Side-chain swaps in a minibinder against a Galdieria cytoplasmic protein

The target is a cytoplasmic protein from Galdieria: MSQSDLILNIRLIKSFEYRNIKYLLLKNVSPSTTGKELKELIDNKIRSQPNLASFLNCAFDTIKVYTLSDQSFKDQSLVINFDHEDWIIGDSETLESKGVSNGAEISYFNMEQYQNFKKNPVTKW

The starting binder is: QSEIKKLIKILRRIARKIRILIKRLKESDDDEESKDLLIDLQVQIELYQELRKQLIEEIKNNQ

Structure prediction before any mutation:
Amino acid sequence: MSQSDLILNIRLIKSFEYRNIKYLLLKNVSPSTTGKELKELIDNKIRSQPNLASFLNCAFDTIKVYTLSDQSFKDQSLVINFDHEDWIIGDSETLESKGVSNGAEISYFNMEQYQNFKKNPVTKW
Amino acid sequence: QSEIKKLIKILRRIARKIRILIKRLKESDDDEESKDLLIDLQVQIELYQELRKQLIEEIKNNQ
């Protein structure tokens, strides 16, 4: 059974305050993929897309689930969901262990920027 | 069966995001914003198409 595939909707957050977010699609992702492995997959995808060149030096280090496929609809205008700290995916944790399934939205960002924004969540555009 | 329901829910959310992106693209006066919105729209359309294929397969497998 080598075809256990997820399609993931990745949200690259360069800036929380200015809402500098870009989307990329990862296909054929194993549910057993770890947070560390997912970061490597995303980084490789960023390198392969010229329109994402400005995202190569964002010091992305943290993956957090934004929505799960079995959740209620959420307002897609939110930059990040503060309510679910347990949705941060550790480097050794698998996607399936965090409930990630097909079509999940996953944010990739810098933890220090996230913590700073969490203290004072004022957007600047 | 429950996989079918999950896929329907996510497809509806993606469709809503697509409609919002189309509206923003129509309202945009800035060329750089329009290019970014078009790229984001293309990603969401591809995602929709791939998940729709999987929904059809799930329906066939559960008949």

All structures here are computational predictions, and every outcome is calculated from the modelled interface rather than measured.

Step 1. The swap R12->E, in the binder's first helix, leaves predicted affinity about the same. The arginine only grazes target F73, and the glutamate has no lasting contact, so the charge reversal seems to have little to disturb. The starting binder remains the parent sequence, the design on which the next swap is made.

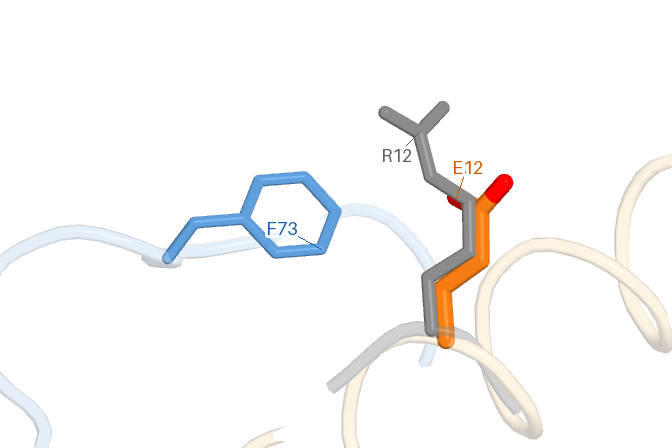
R12->E beside target F73, with the old side chain in gray, the new one in orange and target residues in blue. Dashes in these pictures mark polar contacts in a single prediction; the description keeps to bonds found in a majority of the models.

Step 2. With R16->H, one turn further along, the binder performs on a par with the parent sequence in silico. Arginine brushes target K74 and Q76, whereas histidine rests against target F73. Trading one peripheral contact for another brings no clear gain, and R16 stays.

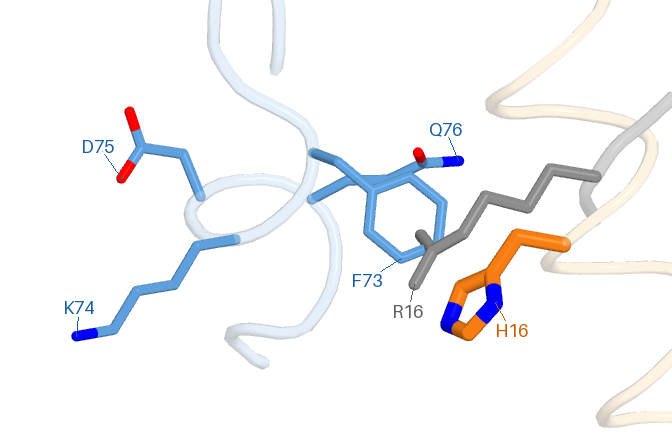
R16->H with target F73, K74, D75 and Q76.

Step 3. L47->K, in the second helix, is predicted to destabilize the complex severely. Leucine lies against target I7, N9 and L25, a largely nonpolar patch of strand, while the lysine variant cannot be placed reliably on the target. The likely cause is the cost of burying a charge among hydrophobic side chains. The swap is discarded.

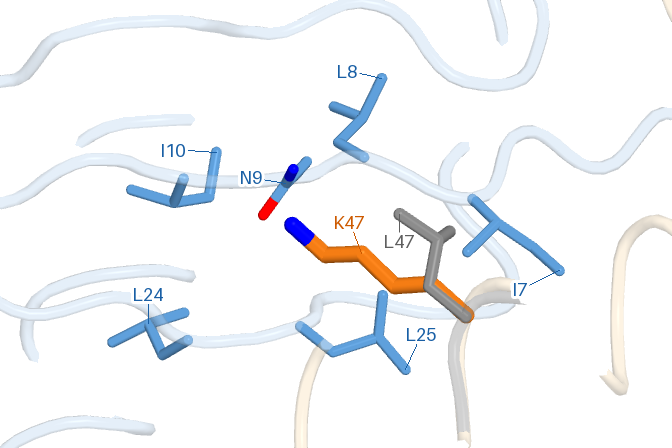
L47->K overlaid on the parent pose, with target I7, N9, L24 and L25.

Step 4. Predicted affinity hardly moves with I39->L. Both side chains reach from the second helix to N51 in a target loop. They share the same size and nonpolar character, and their different branching appears to matter little here. The parent sequence is unchanged.

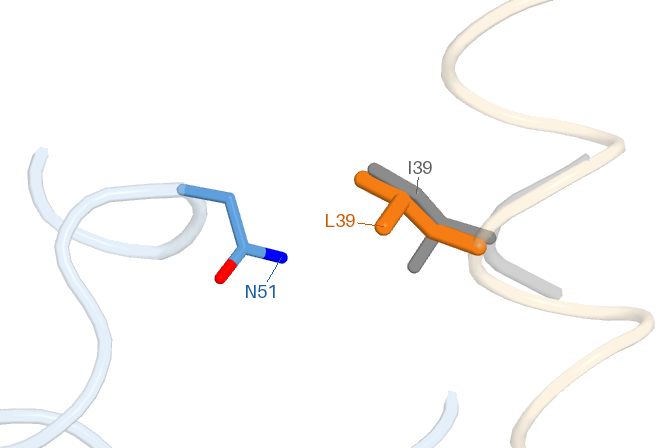
I39->L next to target N51.

Step 5. The E50->K variant underperforms the parent sequence by a wide margin in silico. The glutamate, on the second helix, sits against target I7 and K27; with lysine, no dependable binding arrangement emerges. Repulsion between the new positive charge and target K27 is a plausible explanation, and E50 is retained.

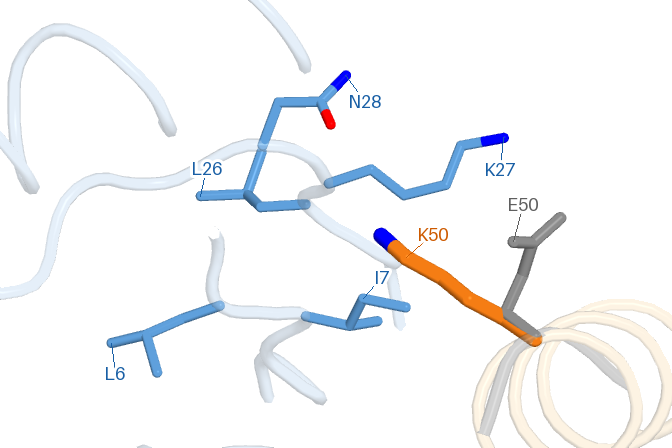
E50->K overlaid on the parent pose, with target I7, K27 and their neighbours.

Step 6. I39->E is predicted to stabilize the complex greatly. Where isoleucine simply leans on target N51, glutamate also hydrogen-bonds to it and lies against target K22, forming a salt bridge. Nearby, binder D40 gains its own salt bridge to that lysine, and binder D36 exchanges packing against it for a backbone hydrogen bond. Since leucine made no difference, the gain probably comes from matching a charged, polar patch with a carboxylate. This variant becomes the parent sequence.

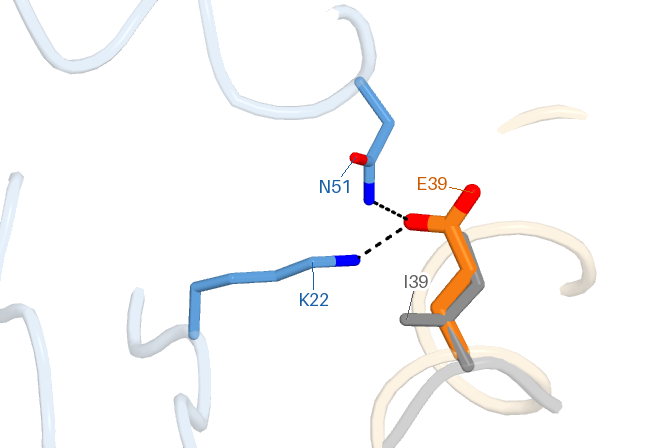
I39->E with target K22 and N51.

Step 7. Together, E39->R and D40->E give much lower predicted affinity. In the parent sequence both acids pair with target K22, and D40 also hydrogen-bonds to the backbone of target Y23. The variant has no trustworthy pose. Arginine may repel the lysine, and the longer glutamate may fit poorly against the strand, but their effects cannot be separated. Neither is kept.

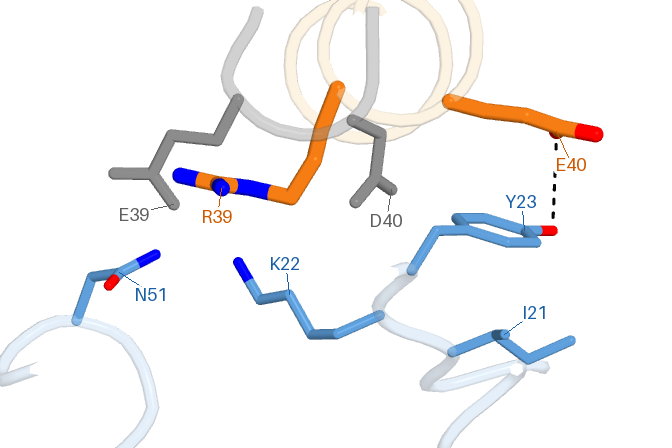
E39->R and D40->E with target I21, K22, Y23 and N51.

Step 8. Pairing K17->E in the first helix with L51->K in the second is predicted to destabilize the complex strongly. Position 17 keeps its hydrogen bond and packing with target Y23, but its salt bridge moves from target E105 to R19. Binder L51 only skims target I7, N102 and G103, whereas lysine hydrogen-bonds to the backbone of the latter two. The binder shifts, losing the packing of E39 on target N51 and of V43 on target L24. The new polar contacts apparently fail to offset the disruption, though neither swap can be singled out. Both are dropped.

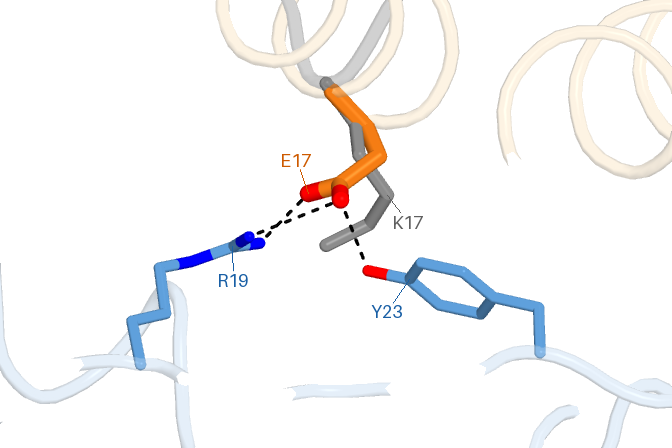
K17->E with target R19 and Y23, the parent binder overlaid on the variant's pose.

Step 9. I20->M has essentially no effect on predicted affinity. Neither side chain at this first-helix position holds a steady contact with the target. Binder R13 loses a hydrogen bond to the backbone of target L68, at no evident cost, and the parent sequence stands.

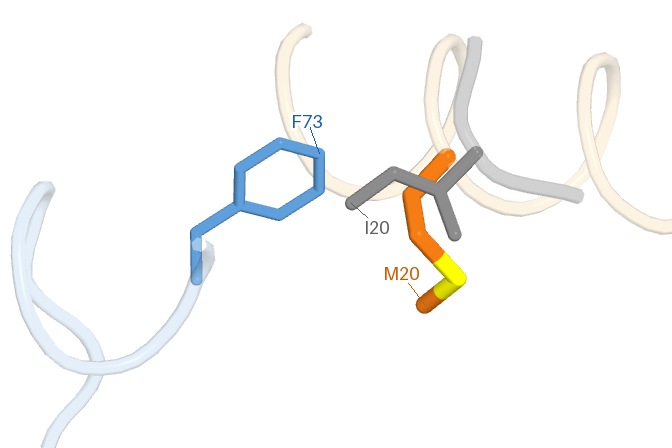
I20->M with target F73.

Step 10. A variant carrying K17->P and D40->P underperforms heavily in silico. Proline 17 gives up the lysine's contacts with target Y23 and E105. Proline 40 still touches target Y23, but loses the hydrogen bond to its backbone and the salt bridge to target K22. The binder moves, and its D36 also loses its bonds to that lysine. Proline lacks the amide hydrogen that a helix relies on, so distortion of either helix may add to these losses. The pair is set aside.

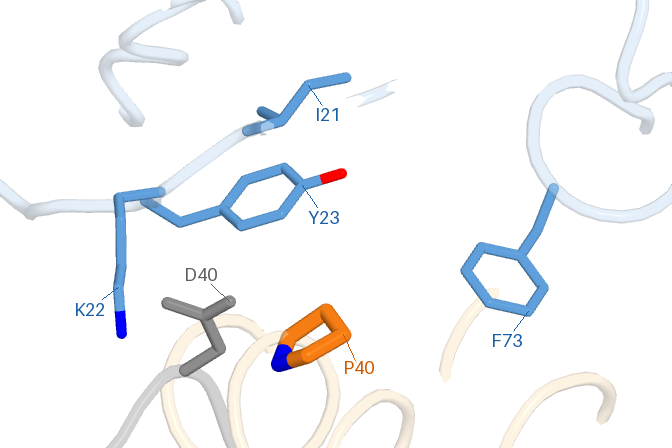
D40->P with target I21, K22, Y23 and F73.

Step 11. Predicted affinity is lower with D40->F. The ring settles against target Y23, L78 and E105, but cannot reproduce the aspartate's salt bridge to target K22 or its hydrogen bond to the strand backbone. The pose changes, and binder K17 loses contact with target Y23. This suggests that polar bonding is worth more here than added bulk. The parent sequence keeps D40.

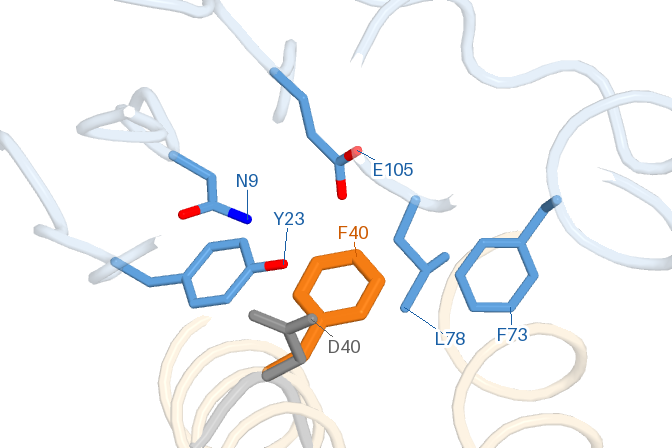
D40->F with target N9, Y23, F73, L78 and E105, the parent binder overlaid on the variant's pose.

Step 12. R16->K is predicted neither to stabilize nor to destabilize the complex appreciably. In the current parent sequence, arginine rests on target F73. Lysine finds no steady partner, and binder D36 loses its backbone hydrogen bond to target K22. As with histidine earlier, position 16 appears tolerant, and the swap is not adopted.

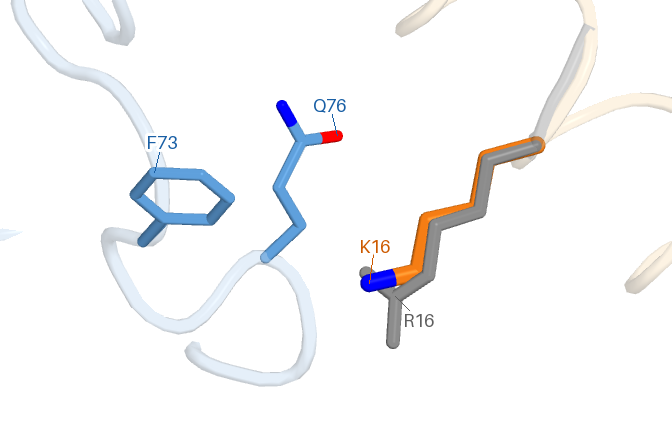
R16->K with target F73 and Q76.

Step 13. The combination of I20->F and D40->N outperforms the parent sequence in silico. Phenylalanine reaches target Q76 from a position that had no lasting contact. Asparagine gives up the salt bridge to target K22 but stays against K22 and Y23, and hydrogen-bonds to the backbone of target I21 as well as Y23. An amide can both donate and accept hydrogen bonds, which may suit this exposed strand backbone. Binder R13 also gains a hydrogen bond to the backbone of target G103, while binder E39 stops packing against target N51. Either swap could account for the gain, and both enter the parent sequence.

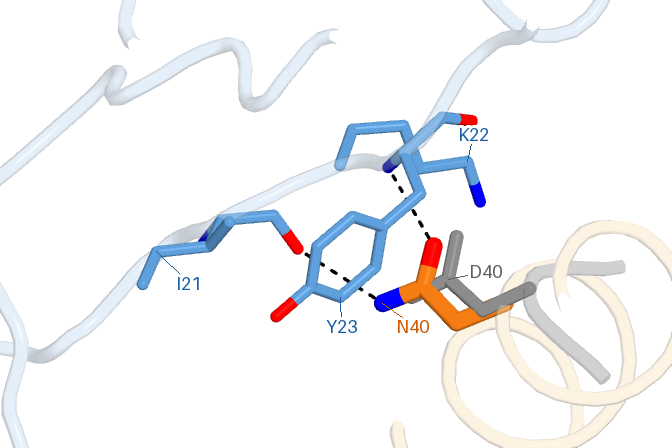
D40->N with target I21, K22 and Y23.

Step 14. Q44->Y, in the second helix, lowers predicted affinity sharply. Like glutamine, tyrosine hydrogen-bonds to target N9 and lies against target Y23, and it adds packing and a hydrogen bond with target E105. Elsewhere, binder K17 loses its packing on target Y23, and binder R13 its bond to the backbone of target L68. These contacts do not explain so large a drop. Q44 stays.

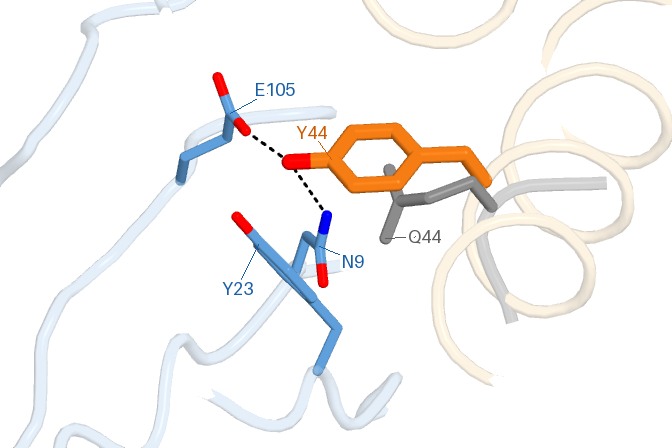
Q44->Y with target N9, Y23 and E105.

Step 15. The K23->R variant roughly matches the parent sequence in silico. This first-helix swap conserves charge, and neither residue engages the target consistently. Binder R13 loses its salt bridge to target E105 without an apparent penalty. The swap is not carried forward.

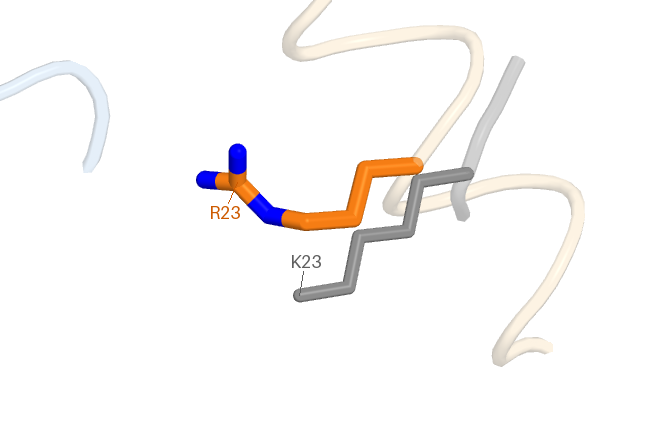
K23->R, with no target residue near enough to be drawn.

Step 16. Predicted affinity is higher with L47->F. Phenylalanine preserves the leucine's contacts with target I7, N9 and L25 and extends to target G103. Binder R13 also settles against target T67 and E105, although binder K17 loses hydrogen bonds to target Y23 and Q76. A larger nonpolar side chain probably covers this patch more fully, consistent with the poor result for lysine. F47 joins the parent sequence.

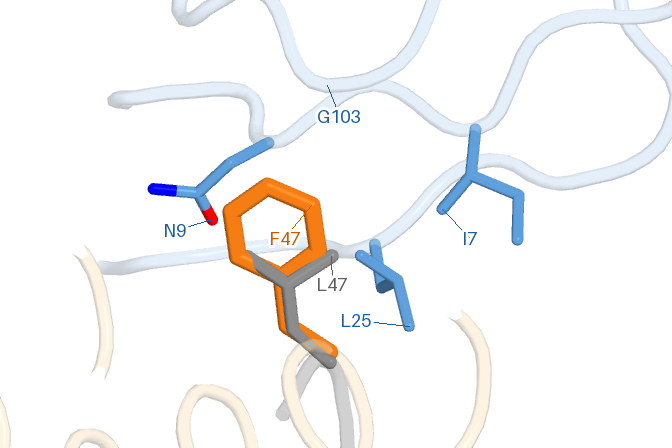
L47->F with target I7, N9, L25 and G103.

Step 17. E3->K, near the start of the first helix, leaves predicted affinity about where it was. Glutamate has no steady partner and lysine merely brushes target Q3, so charge seems unimportant at this fringe. The parent sequence is retained.

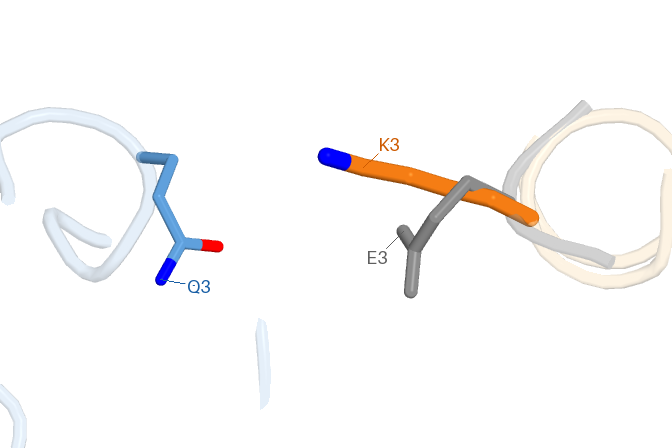
E3->K with target Q3.

The best design overall comes from step 16. It carries I20->F, I39->E, D40->N and L47->F, and its predicted affinity is far higher than that of the starting binder.

Its sequence is: QSEIKKLIKILRRIARKIRFLIKRLKESDDDEESKDLLENLQVQIEFYQELRKQLIEEIKNNQ

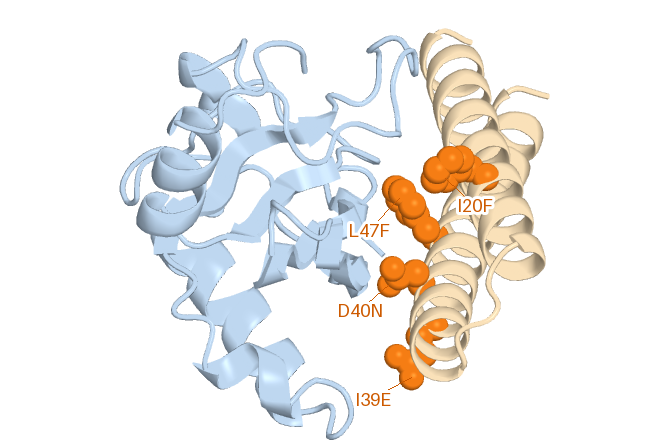
The whole final complex, with the target in pale blue, the binder in pale orange and side chains that differ from the start as orange spheres.

Against this target, the predictions favor a second helix with a nonpolar centre. Binder V43, F47 and L51 together cover target I7, Y23, L24 and L25, with an aromatic ring preferred over leucine at 47. Acids flank this centre: binder D36 and E39 pair with target K22, and binder E46 and E50 with target K27. Amides supply hydrogen bonds, from binder Q44 to target N9, from binder Q54 to target N102, and from binder N40 to the target backbone at I21 and Y23, although the benefit of N40 is seen only alongside binder F20.

On the first helix, the favored design places nonpolar I10 against target S69 and G103, and basic R13 and K17 against target F73 and E105. The single swaps at binder positions 3, 12, 16, 20 and 23 make little difference. The predictions argue against lysine at 47 or 50, phenylalanine at 40 and tyrosine at 44, even where those rings add contacts. On the weaker evidence of paired swaps, they also disfavor charge reversal at 17 or 39, glutamate at 40, lysine at 51 and proline within the helices.